The target is a biotin/lipoyl-binding protein from Desulfocapsaceae: MKKFRVVVNGSEYNVEIEELSEQVTAPRPVAQTSSPAPVAQPKPASPAPAKPAAPQDTSVGGAIVAPMPGTILSVAVEAGATVKKGQTLLVLEAMKMENEIQAPADGVVQQVNVSKGLSVNAGDTLIVLS

The starting design was an 87-residue minibinder: SNSSKQKFELIPENGDEDEILTDSEMRQLNRISRLIFAKELGSDDVKYRFPIALYYVYQRNGLSEDDPLTVKQFSEIMQQVLNELAQ

Predicted structure:
């Protein structure tokens, strides 16, 4: 257990964090080659942004995009659902935190492009509202 | 005032700012820092802006979320995040 003092603008906080160490009772001598993990190349996101220049851009501006790369932890809405501004649509794990993605305005969910467990990149469309 | 500067300090009880934080410790500190910043800046909106600001600051510093940070480095990153949120 580690203790820190956090000071923000003169306000002090006493913070205790718990190191969740191992439950292993016998240390496995894992050689540093624990896995020739197939390195998923850091996807250099070469999104072919092939905005096909759809001849009629029907983008009604209701797309909810990922603000950063991460993994979808849960999705709280389905296509057809009515939502209000500020309502949580999904939870994205990013930057080692759970991040609620909220509706920017009232609307109806037209499409849900993601599901629990999916990895996304910044700019990927998650949900379309109308 | 224009000179009011946002200030963040992370002070380990054991005094070791050079200690490298584990993944679990960083997760806990991120969660706690988000709540503290939201409280000190007076806006729940900060809770939702915090992770985005943190990502931006990491990008600006050439860091990946998997990069290990010392206590000192984490404190420096959080200072920048606080500055981003307080504008």
């Amino acid at each position: 257990m580690k203790k820190f003092r956090v000071v923000v603008n003169g306000s002090e906080y006493n913070v205790e964090i718990e190191e969740l160490s191992e439950q292993v009772t016998a240390p496995r001598p894992v050689a540093q080659t624990s896995s020739p993990a197939p390195v998923a190349q850091p996807k250099p996101a070469s999104p072919a942004p092939a905005k096909p220049a759809a001849p009629q851009d029907t983008s009604v501006g209701g797309a909810i995009v990922a603000p950063m790369p991460g993994t979808i932890l849960s999705v709280a809405v389905e296509a057809g659902a009515t939502v209000k501004k500020g309502q949580t649509l999904l939870v994205l794990e990013a930057m080692k935190m759970e991040n609620e993605i909220q509706a920017p305005a009232d609307g109806v969910v037209q499409q849900v492009n993601v599901s629990k467990g999916l990895s996304v990149n910044a700019g990927d469309t998650l949900i379309v509202l109308s | 005032s224009n000179s009011s500067k946002q200030k963040f300090e992370l002070i380990p009880e054991n005094g070791d700012e050079d200690e490298i934080l584990t993944d679990s410790e960083m997760r806990q500190l991120n969660r706690i820092s988000r709540l503290i910043f939201a409280k000190e800046l007076g806006s729940d909106d900060v809770k939702y802006r915090f992770p985005i600001a943190l990502y931006y600051v990491y990008q600006r510093n050439g860091l990946s979320e998997d990069d290990p940070l010392t206590v000192k480095q984490f404190s420096e990153i959080m200072q920048q995040v606080l500055n981003e949120l307080a504008q």

The site had two parts. A binder strand paired with the target's N-terminal strand, beside a hydrophobic face bearing target Phe4, Val6 and Val8. The binder's first helix covered that face and reached a second patch around target Met95 and Met97, where the second helix also lay against target Met68. All structures and binding changes described here were computed, and none was checked by experiment.

## Design 1: positions 16 and 33

Binder aspartate 16, in a loop, was changed to asparagine, and serine 33, in the first helix, to leucine. Neither original residue had a steady target contact. The calculation favored the pair, and both mutations were carried forward. Leu33 packed against target Val6, a contact binder Ile36 gave up, while binder Glu9 gained one with target Val7. Asn16 still had no steady partner. Extra hydrophobic packing is the likelier explanation, although neither mutation was tested alone.

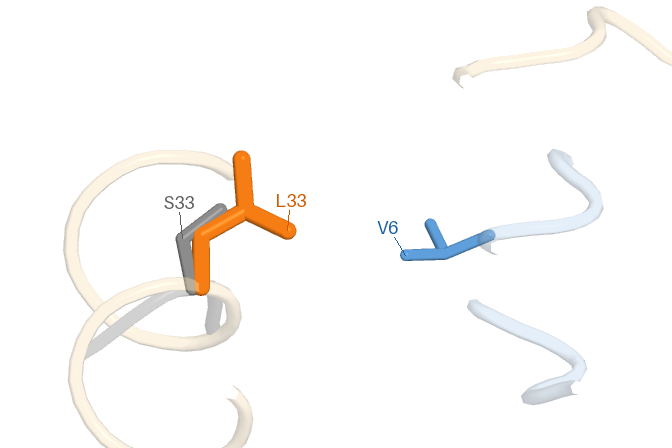
Serine 33 to leucine beside target Val6, with the old side chain gray, the new one orange and the target blue. These views use one predicted model apiece and draw its polar contacts as dashes; only those that persist from model to model count as bonds in the text.

## Design 2: positions 34 and 54

Arginine 34 to aspartate, in the binder's first helix, came with leucine 54 to methionine in the second. The arginine had hydrogen-bonded to the backbone of target Glu98, and the leucine had rested on target Met95. Against the best design so far, the predicted effect was negative, and both were dropped. Asp34 touched target Met97 without that hydrogen bond, while Met54 kept the leucine's contact. A short acid near Glu98 may have been the problem.

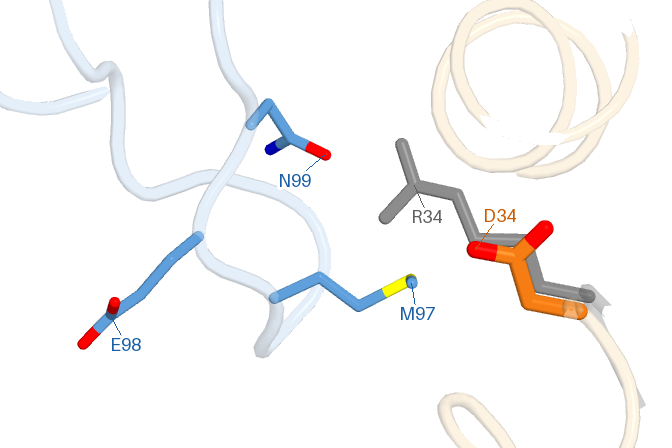
Arginine 34 to aspartate, with target Met97, Glu98 and Asn99.

## Design 3: positions 8 and 30

This design combined phenylalanine 8 to alanine with asparagine 30 to glutamine. From the binder strand, Phe8 had covered target Val6 and Val8. From the first helix, Asn30 had touched target Met97 and hydrogen-bonded to the Met95 backbone. The result was a predicted loss, so neither stayed. Both new residues only grazed the target, and binder Leu82 lost contact with Val8. Either the missing ring or the missing hydrogen bond could have been responsible.

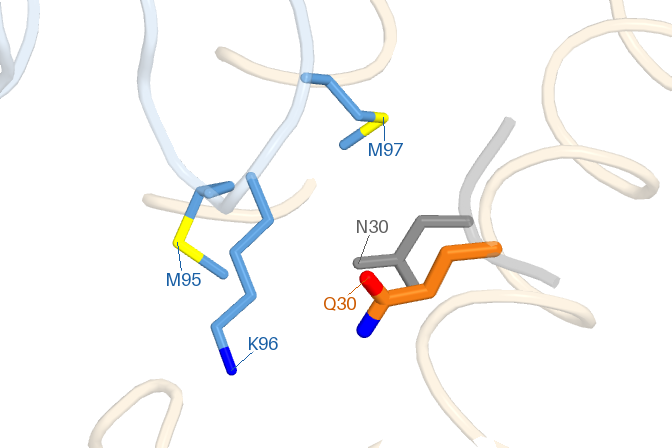
Asparagine 30 to glutamine, with target Met95, Lys96 and Met97.

## Design 4: position 26

Methionine 26 to leucine altered a first-helix residue lying against target Lys96. Predicted binding was essentially unchanged, and methionine was retained. Leucine made the same contact, suggesting that either hydrophobic side chain could lie along the lysine's carbon chain.

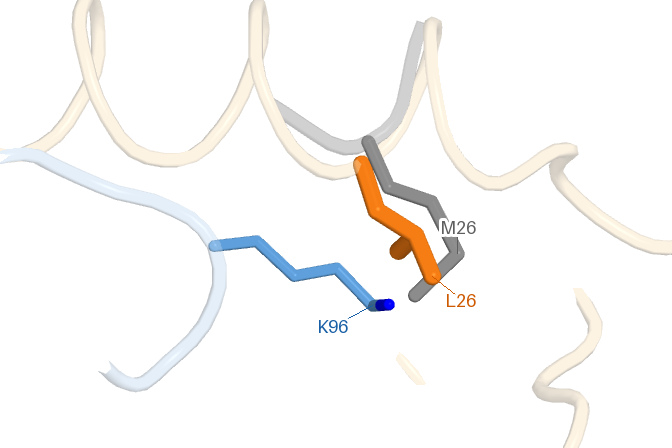
Methionine 26 to leucine beside target Lys96.

## Design 5: positions 19 and 27

Two binder charges were reversed: glutamate 19 to lysine in a loop, and arginine 27 to glutamate in the first helix. The originals had formed salt bridges with target Lys2 and Glu93, respectively. By the model, this design was less likely to bind, and it was set aside. The binder sat differently, with Lys19 hydrogen-bonding to target Ser11 and Glu27 just brushing target Lys96. The two bridges may have helped hold the original orientation.

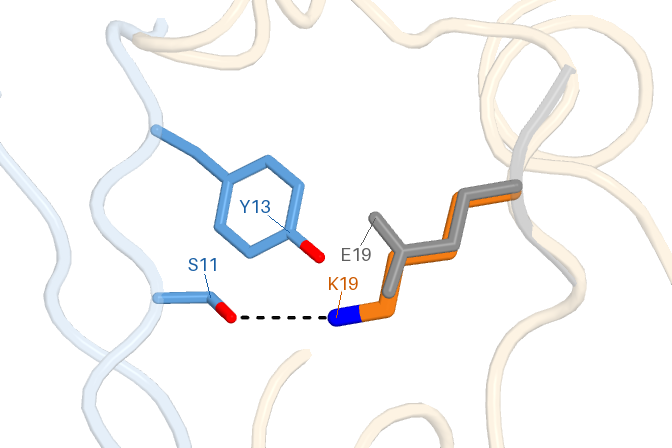
Glutamate 19 to lysine, with target Ser11 and Tyr13 and the earlier binder superimposed.

## Design 6: position 40

Glutamate 40 to phenylalanine replaced a first-helix residue that had packed against target Val8 and Tyr13 and hydrogen-bonded to target Ser11 and Tyr13. The calculation disfavored it, so glutamate stayed. The ring touched target Val8 and Asn9 but could form neither hydrogen bond, and binder Phe8 and Ile36 lost contact with Val8. It probably sacrificed polar contacts while disturbing its neighbors.

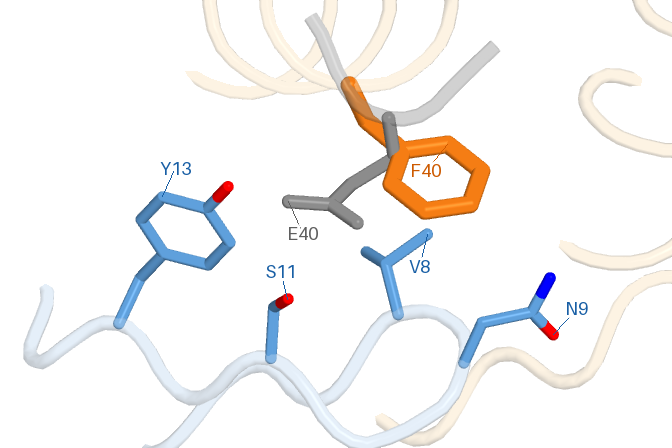
Glutamate 40 to phenylalanine among target Val8, Asn9, Ser11 and Tyr13.

## Design 7: position 66

Aspartate 66 to tyrosine changed a binder loop residue that had only skimmed target Lys96. The predicted effect was neutral, and the mutation was not kept. Tyrosine found no steady partner, so this position probably contributed little.

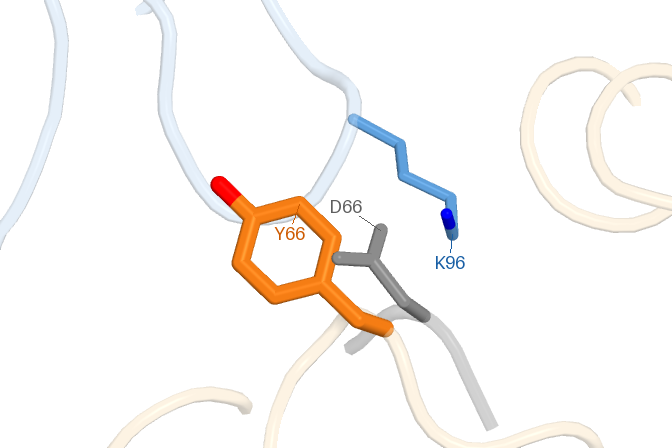
Aspartate 66 to tyrosine, with target Lys96.

## Design 8: positions 40 and 54

Glutamate 40 to leucine was paired with leucine 54 to tryptophan. Binder Glu40 had hydrogen-bonded to target Ser11 and Tyr13, and Leu54 had contacted target Met95. A predicted loss followed, and both were discarded. Leu40 preserved the packing without the hydrogen bonds. Trp54 lay against target Met97 instead, and binder Asn30 lost its bond to the Met95 backbone. With both patches altered, the cost could not be assigned to one mutation.

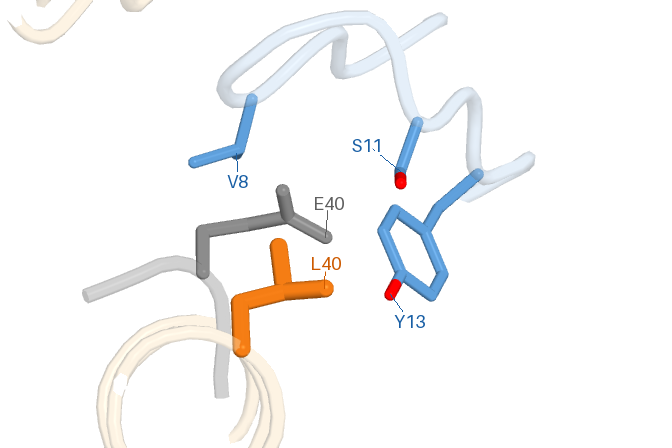
Glutamate 40 to leucine, with target Val8, Ser11 and Tyr13.

## Design 9: positions 37 and 40

The first helix received phenylalanine 37 to tyrosine and glutamate 40 to lysine. Both originals had touched target Val8, with Glu40 also bonding to target Ser11 and Tyr13. The model found this design about as likely to bind as the best design so far, which stayed in place. Tyr37 still met Val8, and Lys40 kept the packing and the Ser11 hydrogen bond. A long polar side chain may matter more at position 40 than its charge, though the tyrosine could have masked a cost.

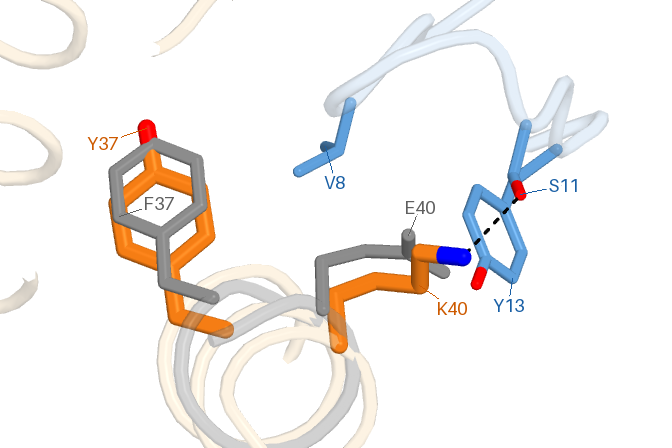
Glutamate 40 to lysine and phenylalanine 37 to tyrosine, with target Val8, Ser11 and Tyr13.

## Design 10: position 54

Leucine 54 to alanine shortened a second-helix side chain resting on target Met95. The predicted effect was negative, and leucine was retained. Alanine scarcely reached target Met95 or Met97, which suggests that this position needed enough hydrophobic length to span the gap.

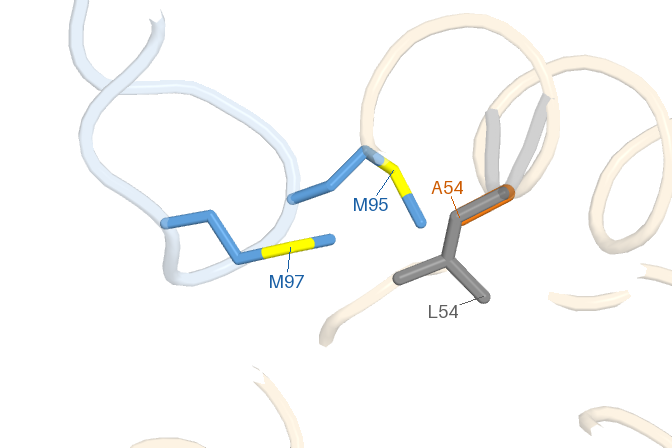
Leucine 54 to alanine, with target Met95 and Met97 and the earlier binder superimposed.

## Design 11: position 30

Asparagine 30 to leucine replaced the binder amide that had bonded to the backbone of target Met95 and touched target Met97. This brought a predicted gain and became the best design so far. Leu30 gave up the hydrogen bond but packed against both target Lys96 and Met97. Covering their nonpolar portions apparently outweighed that loss, even with binder Arg27 close to the similarly charged Lys96.

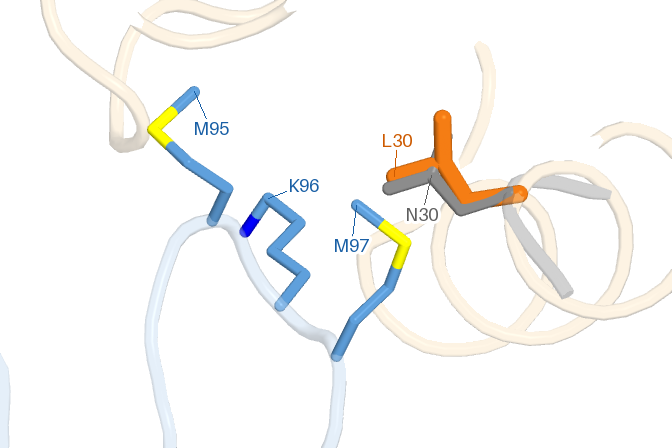
Asparagine 30 to leucine, with target Met95, Lys96 and Met97.

## Design 12: position 55

Tyrosine 55 to tryptophan enlarged a second-helix ring lying against target Met68, Pro69 and Met95. The calculation showed no clear preference, so tyrosine stayed. Tryptophan kept those contacts and also reached target Ala122. Tyrosine presumably already covered the useful surface.

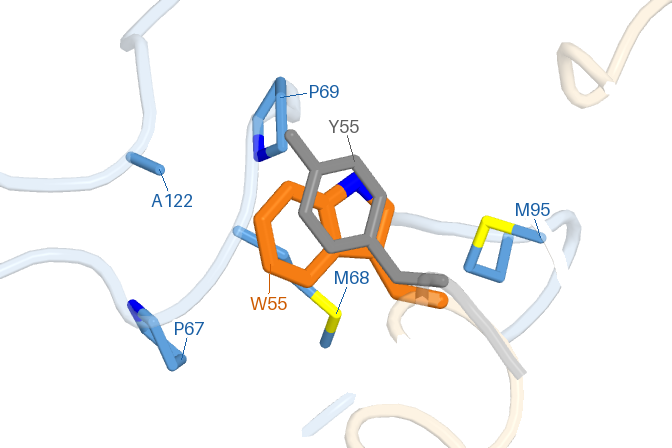
Tyrosine 55 to tryptophan among target Pro67, Met68, Pro69, Met95 and Ala122.

## Design 13: position 24

Serine 24 to aspartate changed a first-helix residue in glancing contact with target Glu18 and Leu20. It was disfavored by the calculation and dropped. Aspartate touched the same residues just as lightly, so the contacts did not explain the result, though repulsion from Glu18 is possible.

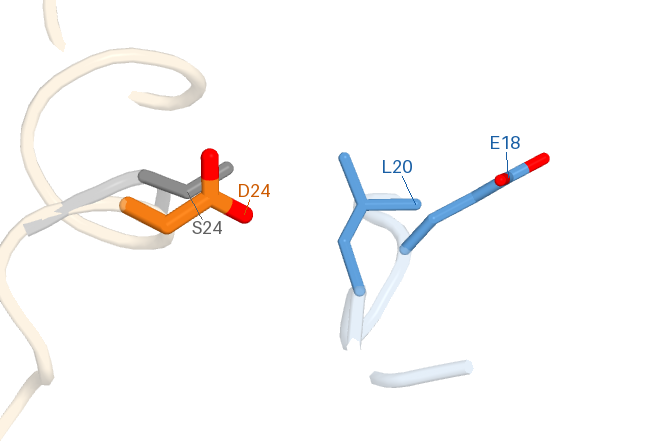
Serine 24 to aspartate near target Glu18 and Leu20.

## Design 14: position 51

Proline 51 to leucine altered a second-helix residue seated against target Met68 and Asn99. The predicted loss was large, and proline was kept. Leucine retained both contacts and added target Met95 and Met97, so lost packing there was not the cause. Its bulk may have crowded a close fit, or proline's rigidity may have shaped the helix.

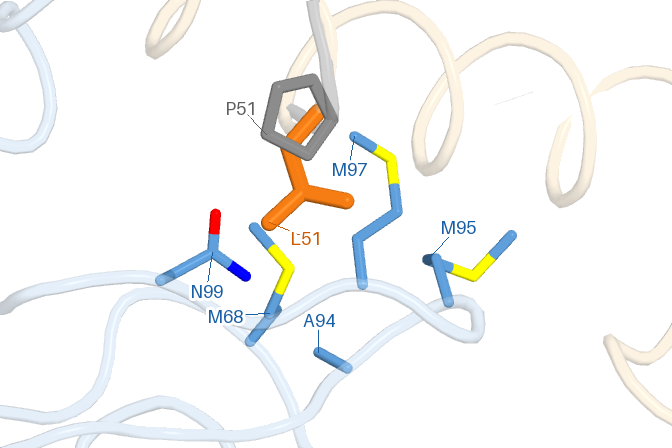
Proline 51 to leucine, with target Met68, Met95, Met97 and Asn99 and the earlier binder superimposed.

## Design 15: position 28

Glutamine 28 to isoleucine replaced a first-helix residue that had touched target Ile17 and Glu18 and bonded to the latter's backbone. Predicted binding hardly moved, and glutamine remained. Isoleucine kept only the Ile17 contact, which binder Glu25 lost. The hydrogen bond was apparently dispensable.

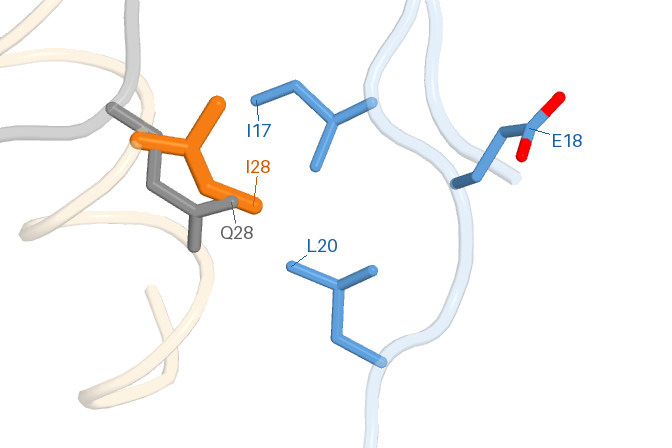
Glutamine 28 to isoleucine, with target Ile17, Glu18 and Leu20.

## Design 16: positions 7 and 34

Lysine 7 to tyrosine, just before the binder strand, came with arginine 34 to tyrosine. The Lys7 backbone had hydrogen-bonded to target Asn9, and Arg34 to target Asn99 and the Glu98 backbone. The model judged this design less likely to bind, and neither mutation was kept. Tyr7 preserved the backbone bonds and took over binder Glu9's packing against target Val7. Tyr34 touched target Met97 but made neither of arginine's bonds. As in design 2, losing arginine was a plausible cause, but it was never replaced alone.

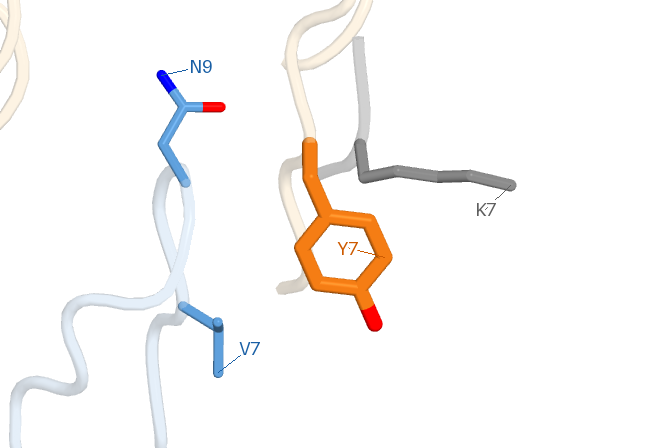
Lysine 7 to tyrosine beside target Val7 and Asn9.

## The final design and what the target wants

Design 11 was the best overall and, by the model, far more likely to bind than the start. It carried aspartate 16 to asparagine, asparagine 30 to leucine and serine 33 to leucine, and its interface was predicted with confidence.

Its sequence was: SNSSKQKFELIPENGNEDEILTDSEMRQLLRILRLIFAKELGSDDVKYRFPIALYYVYQRNGLSEDDPLTVKQFSEIMQQVLNELAQ

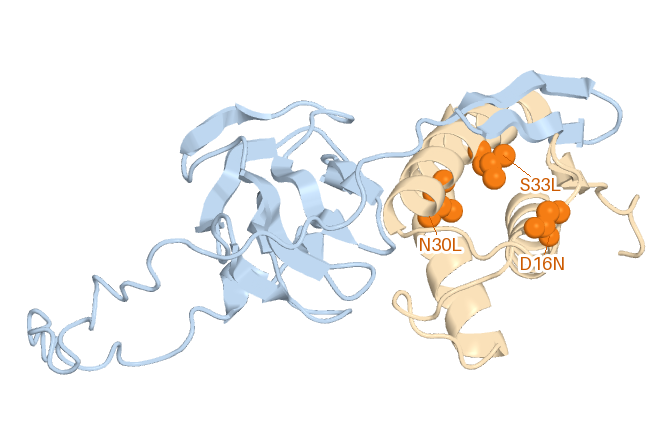
The final complex, with the target pale blue, the binder pale orange and the side chains that differ from the start as orange spheres.

The predictions favored a binder whose residues 7 to 13 paired with the target's N-terminal strand, with hydrophobic side chains such as Phe8 and Leu33 over the target's valines. At the methionine patch, they favored leucine at binder positions 30 and 54 and proline at 51, while tyrosine or tryptophan served at 55. Position 40 appeared to need a long polar side chain reaching target Ser11. Paired mutations also argued, less directly, for keeping the salt bridges of binder Glu19 and Arg27 and the hydrogen bonds of Arg34.

By the same predictions, the binder substitutions to avoid were phenylalanine at 40, alanine at 54, aspartate at 24 and, above all, leucine at 51.